A protein surface that mixes charged side chains, aromatic rings and exposed loop backbone poses an awkward chemical problem: a binder has to cover the nonpolar parts without stranding polar groups away from water. The surface here belonged to 7,8-dihydroneopterin aldolase, a folate biosynthesis enzyme, from the Terrabacteria group.

Target sequence: MDKIIVEDLEIYAYHGVANEEKALGQMFVLSIEIGADLENAARSDNLNDTINYSAVCKTAVAVLQSESYDLIETAAYKVIEGIFKRFKNAQTVKVLLKKPWAPMGQHLKYAAVELERKRGDRNDW

Starting minibinder, 82 residues: MKKVKLDKNMSKEEMKEILEKAAEEAIEEYGPAEEGFESVMEVDAIPSLKLWEALLELHKEKFVLQLPGALDGKLRVLIRRR

The two are predicted to dock like this:
């Protein structure tokens, strides 16, 4: 299946359970893969026949910055939901949402969640 | 950019004092930072909750802080006076 890919989009947001995360925020890193049939766009050269990756980025930013969640699982799920609602020709959406640095007492490179959903897995998309 | 060295053996209060002074110096010595912030400092990203607590206290009391990322063990801290 053809894919639109957004890799390592940086979004400043306030997701997290810790008071420091909620108050100070941090830079999240989001990668998105959208599965869709891109043949019509490839043949027509018409932006209206594809999934505009600039619009995908704006949708993801709006979702992650319009509300703060305790869990990055929830934040990632809301991104998937927003993409399915906005881009009707999206058939699959996979997101990888990373916290590259978070208020933890341990060394790590990042914590992350990866979610993947198909259109029709839920009633509302 | 103002560079701040921290030691994991410092108390939270020591870290806070160092960070506060560095933030004031960064604003005075360096021009505008990104997105309406007055300056930026680079802070050793020690694996200690004391660092986060010190930053939160400064954020509540004197500055608006944002943490746009870390690279090579250094934490970037954007700074604006409240």

All structures and binding changes described here were computed predictions, and none was observed experimentally. Each step made substitutions in the best binder so far, the incumbent. The starting design could not be placed on the target with confidence.

In step 1, Leu75→Met, in the binder's fourth strand, was predicted to leave affinity about where the starting design had it. With either nonpolar side chain, the binding geometry was too uncertain to assign contacts. Leucine stayed.

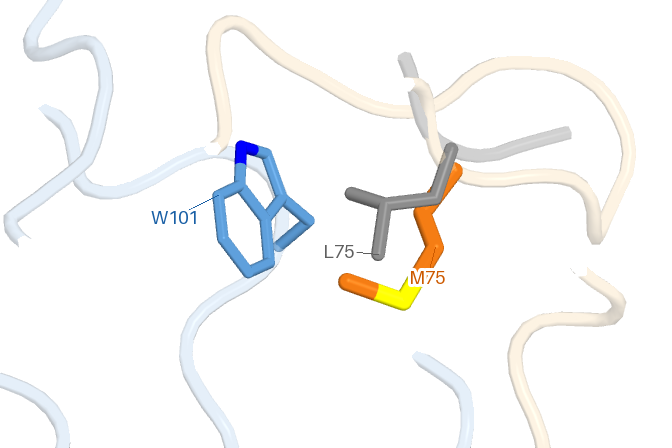
Leu75→Met beside target Trp101, with the old side chain in gray, the new one in orange and target residues in blue. Each close-up shows one of several predicted models, with close polar atoms joined by dashes; only those that persist from model to model count as bonds in the text.

Step 2 set Trp52→His in helix 2 and Leu65→Tyr in strand 3 against the incumbent: weaker predicted binding. Both added polarity, but without a reliable pose the loss could not be traced to either. The pair was dropped.

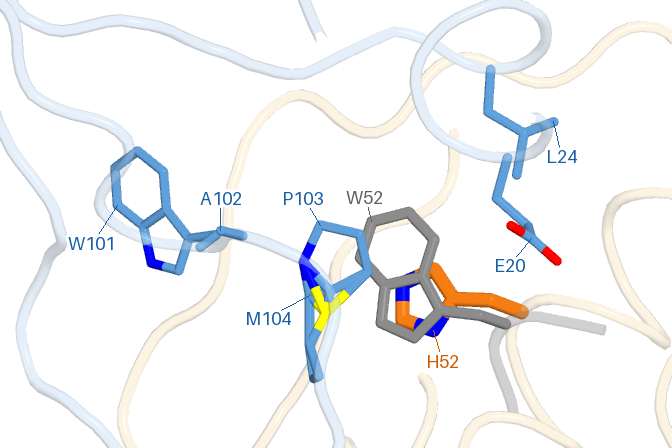
Trp52→His with target Glu20, Leu24, Trp101 and Pro103.

Carrying Trp52→Phe, Glu53→Asp and Leu56→Pro, all in helix 2, the binder of step 3 was expected to attach less firmly, and was set aside. Its placement remained uncertain. Proline lacks the amide hydrogen that a helix needs, so distortion was one possible cause.

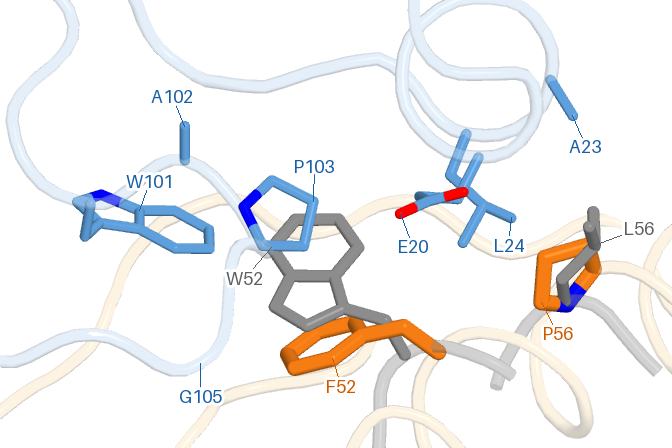
Trp52→Phe and Leu56→Pro with target Glu20, Ala23, Leu24, Trp101 and Pro103.

Step 4 tried Pro47→Asp in the loop before helix 2 and Leu49→Pro in that helix. Computed affinity was about level with the incumbent's. Neither binder had a dependable pose to interpret, and the starting design remained in place.

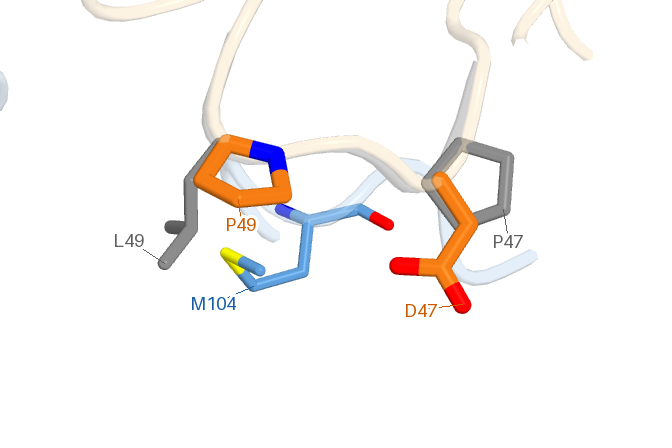
Pro47→Asp and Leu49→Pro near target Met104, with the old binder laid onto the new pose.

In step 5, Trp52→Phe alone was predicted to enhance affinity greatly. A well-defined complex appeared, in which Phe52 lay against target Glu20, Glu21, Trp101 and Pro103, bridging a helix and a loop. The smaller ring probably fitted where the indole was too bulky, while offering a more hydrophobic face than histidine. This variant became the incumbent, and its result suggested that the accompanying substitutions had caused the loss in step 3.

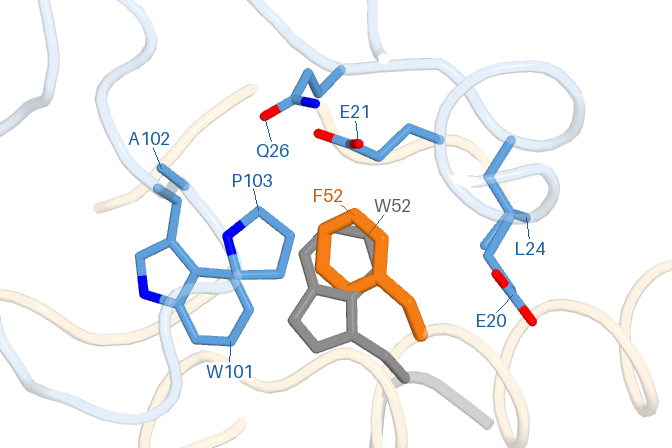
Trp52→Phe among target Glu20, Glu21, Trp101 and Pro103.

Step 6 compared the loop substitutions Ile46→Asp and Pro47→Val with the new incumbent: far weaker predicted binding. Ile46 had rested along target Gly105, Gln106 and His107, while Pro47 had touched target Trp101 and formed main-chain hydrogen bonds with Met104 and Gly105. The variant could no longer be placed reliably and was discarded. Adding a charge or releasing proline's backbone constraint could have upset this pairing of loops.

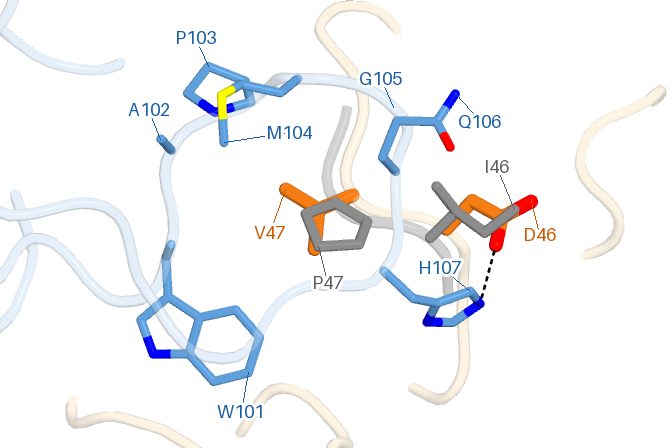
Ile46→Asp and Pro47→Val along the target loop from Trp101 to His107.

With Glu53→Asn, Leu56→Tyr and Leu75→Ile, the binder of step 7 was predicted to hold less firmly. Asn53 replaced a close approach of like charges with a hydrogen bond to target Glu20, and Ile75 still met target Trp101. However, Leu56 had covered target Glu20, Ala23 and Leu24, and tyrosine lost Leu24. Binder Pro47, Leu49 and Leu51 also lost contacts. The new hydrogen bond apparently did not repay the lost packing, and the incumbent stood.

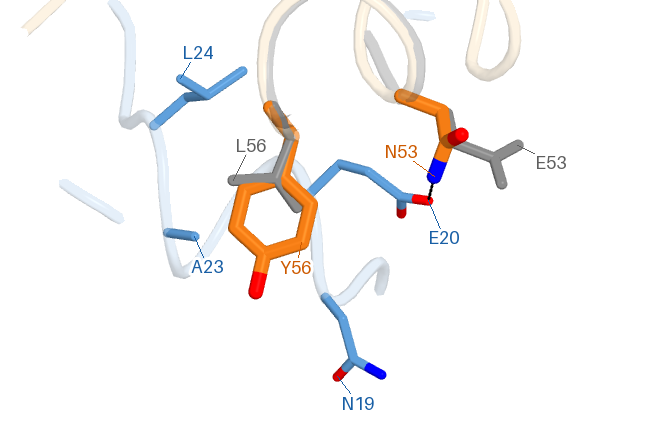
Leu56→Tyr and Glu53→Asn facing target Asn19, Glu20, Ala23 and Leu24.

Step 8 combined Leu56→Asn, Gly73→Thr and Leu75→Ile. Modelled affinity was lowered, and none was kept. Asn56 lost target Ala23, and loop position 73 traded a backbone hydrogen bond to target Trp101 for contact with His107. Ile75 stayed against target Trp101, but binder Pro47 lost its hydrogen bond to target Met104, among other losses. Any of these changes could have contributed.

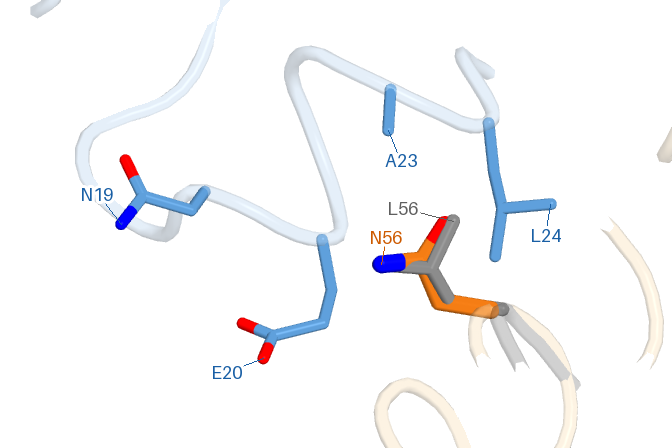
Leu56→Asn facing target Asn19, Glu20, Ala23 and Leu24.

In step 9, Ala45→Tyr with Leu56→Pro was predicted to reduce affinity sharply. Loop residue Ala45 had only grazed target Trp101 and His107, whereas Leu56 had sat against the target's helix. No trustworthy pose remained, perhaps because proline disturbed helix 2 or tyrosine crowded the loop. Both were dropped.

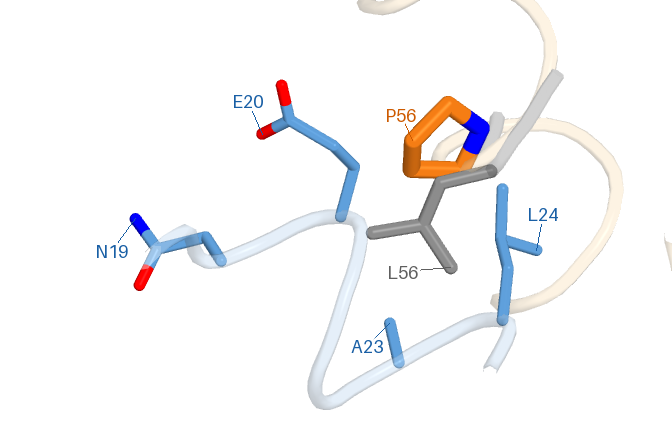
Leu56→Pro beside target Asn19, Glu20, Ala23 and Leu24.

Step 10 put Leu49→Ile, Glu53→Lys and Pro68→Ala against the incumbent: far stronger predicted binding. Lys53 still lay against target Glu20, but without the like-charge repulsion. Ile49 kept target Pro103 and gave up Ala18. In strand 3, Ala68 brushed only target Met27, where proline had also brushed Tyr12, and binder Leu67 gained contact with target Gln26. Charge relief was a plausible contributor, although asparagine had also provided it in the unsuccessful combination of step 7. All three substitutions were carried forward.

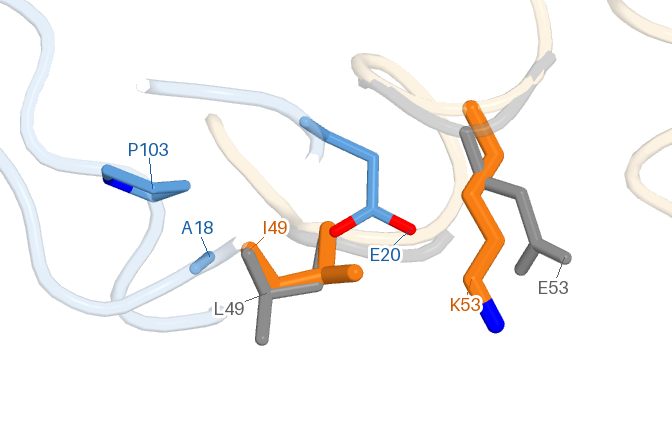
Leu49→Ile and Glu53→Lys with target Ala18, Glu20 and Pro103.

Bearing Pro47→Val and His59→Tyr, the binder of step 11 was expected to attach far less firmly. Pro47 had held the target's loop, and His59, in helix 2, had leaned on target Leu24. The pose became uncertain and the variant was rejected. Valine at 47 had now twice accompanied such a collapse, which pointed to the proline's importance without isolating it.

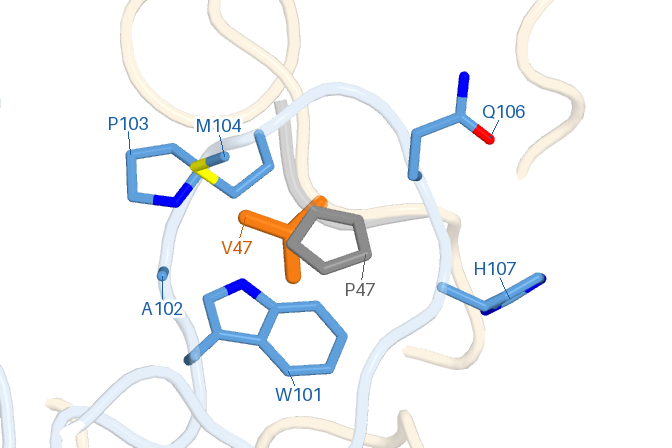
Pro47→Val near target Trp101, Pro103, Met104 and His107, with the variant laid onto the earlier design's pose.

Step 12 tried Leu55→Ala in helix 2. Predicted affinity was neither appreciably raised nor lowered. Leucine had packed against target Leu24, which alanine scarcely reached, so that particular contact seemed to contribute little. The incumbent kept its leucine.

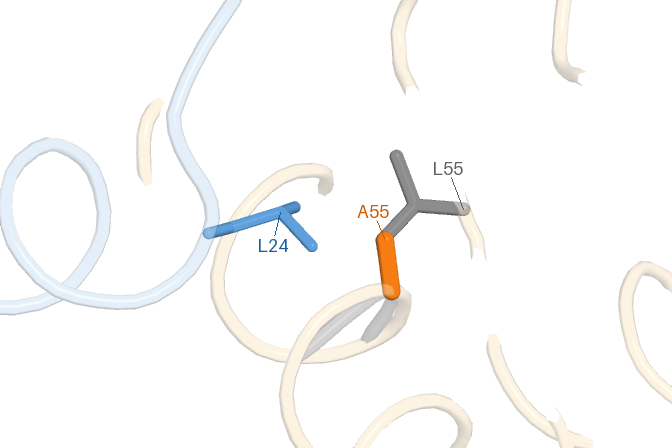
Leu55→Ala beside target Leu24.

In step 13, Ala45→Gly with Ile49→Phe was predicted to reduce affinity. Gly45 kept the same marginal contact with target Trp101 and His107, and Phe49 reached target Ala18 as well as Pro103. These contacts did not explain the loss, though glycine might have loosened the loop. Neither substitution was retained.

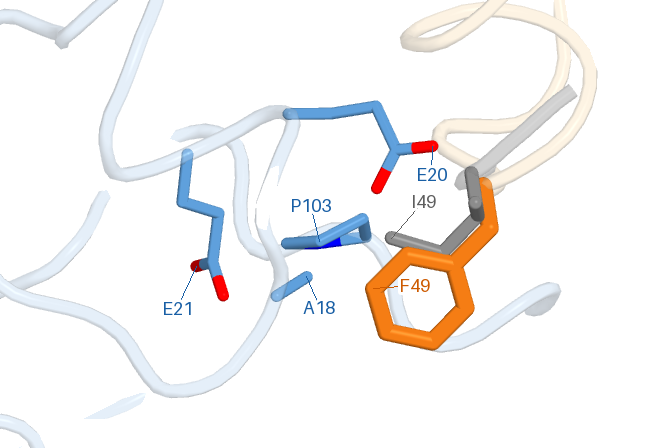
Ile49→Phe with target Ala18, Glu20, Glu21 and Pro103.

Step 14 matched Ala45→Leu and Gln66→Met against the incumbent: far weaker computed binding. Met66, in strand 3, met target Tyr12 as glutamine had, while Leu45 skimmed target His107 but no longer Trp101. Elsewhere, binder Leu67 lost target Gln26, and binder Ala70 and Leu75 both lost target Trp101. This suggested a wider shift of the interface, and the variant was dropped.

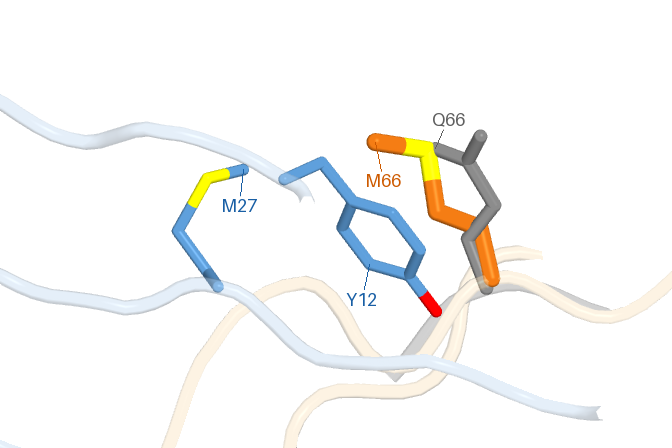
Gln66→Met with target Tyr12 and Met27.

Carrying Leu55→Met and Leu75→Lys, the binder of step 15 was predicted to attach far more firmly. Position 55 switched from target Leu24 to Trp101. Lys75 kept leucine's contact with that ring and added a hydrogen bond to the backbone of target Pro100, a double role suited to a hydrocarbon stem with an amino tip. Binder Leu67 gained packing against target Trp101, and binder Ala68 a backbone hydrogen bond to it, although Ala70 of the binder lost touch with it. Binder Leu71 also reached target Asp8. Fuller enclosure of the tryptophan may have explained the gain, and both substitutions entered the incumbent.

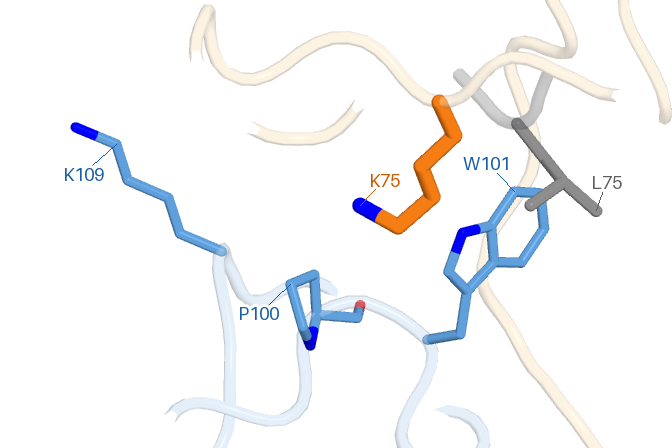
Leu75→Lys with target Pro100, Trp101 and Lys109.

Step 16 introduced Ala68→Lys and Lys75→Leu. Predicted affinity fell steeply. Lys68 lay against target Tyr12 and Met27 but lacked the backbone hydrogen bond to Trp101, while Leu75 touched that ring without bonding to target Pro100. Binder Leu67 and Leu71 also lost contacts. New packing between binder Leu51 and target Trp101 apparently did not compensate, and the incumbent stayed.

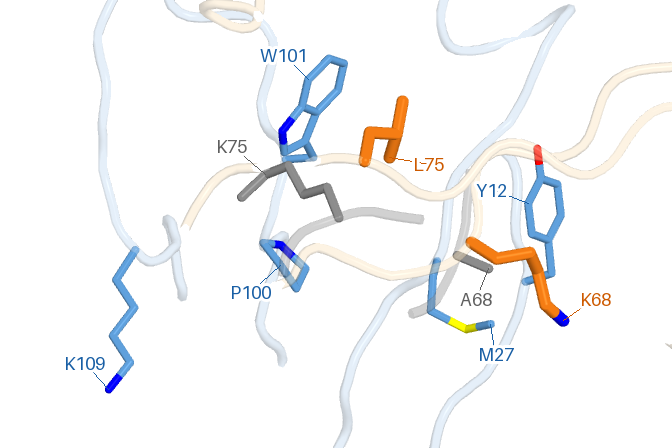
Lys75→Leu and Ala68→Lys with target Tyr12, Met27, Pro100, Trp101 and Lys109.

In step 17, Ser48→Tyr with Lys75→Ser was predicted to reduce affinity greatly. Loop residue Ser48 had lightly touched target Pro103 and Gly105, and tyrosine settled against Gly105. Ser75 still met target Trp101 but made no bond to Pro100, and binder Leu71 again lost target Asp8 and Val29. Serine was probably too short to stand in for lysine, though the tyrosine could have shared the blame. Neither was kept.

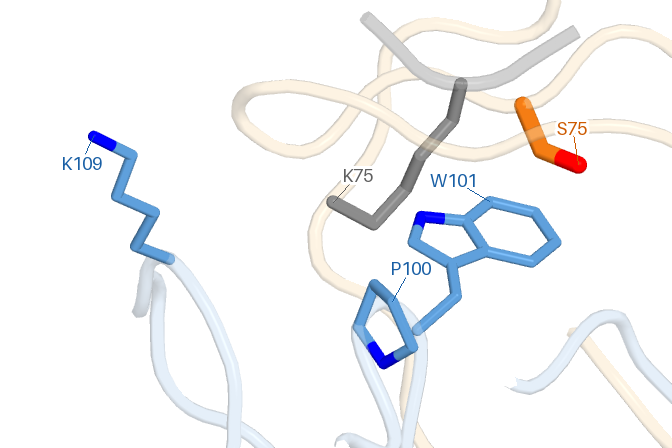
Lys75→Ser with target Pro100, Trp101 and Lys109.

The best design overall came from step 15 and was predicted to bind far more strongly than the start, through a confidently modelled interface. It carried Leu49→Ile, Trp52→Phe, Glu53→Lys, Leu55→Met, Pro68→Ala and Leu75→Lys.

Final sequence: MKKVKLDKNMSKEEMKEILEKAAEEAIEEYGPAEEGFESVMEVDAIPSIKLFKAMLELHKEKFVLQLAGALDGKKRVLIRRR

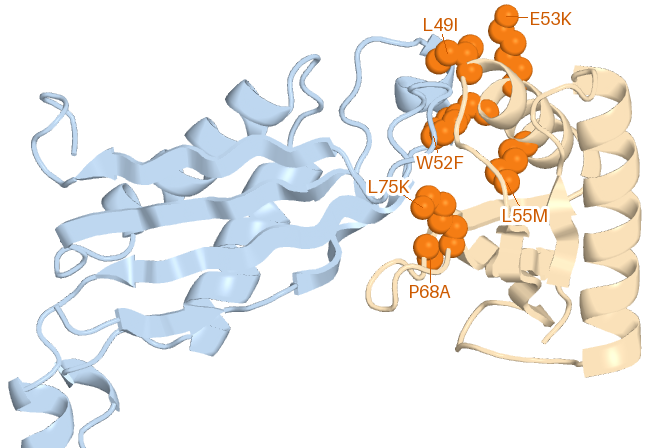
The whole final complex, with the target in pale blue, the binder in pale orange and side chains that differ from the start as orange spheres.

The predictions favored a binder that surrounded target Trp101 while gripping the nearby helix and loop. The clearest preference, and the only gain isolated by a single substitution, was phenylalanine over tryptophan at binder position 52. Binder Pro47, Met55, Leu67, Lys75 and Val77 supplied further nonpolar packing around the target's indole, and Ala68 a backbone hydrogen bond.

Evidence from combined substitutions favored lysine at binder position 75, long enough to reach the backbone of target Pro100, and lysine over glutamate at 53, beside target Glu20. It also favored leucine at 56 against the target's helix, and binder Ile46, Pro47 and Ile49 along the target's loop. The predictions argued against proline or polar replacements at 56, bulky residues at 45, and giving up binder Pro47 or Lys75, although each of these changes was tested only alongside others.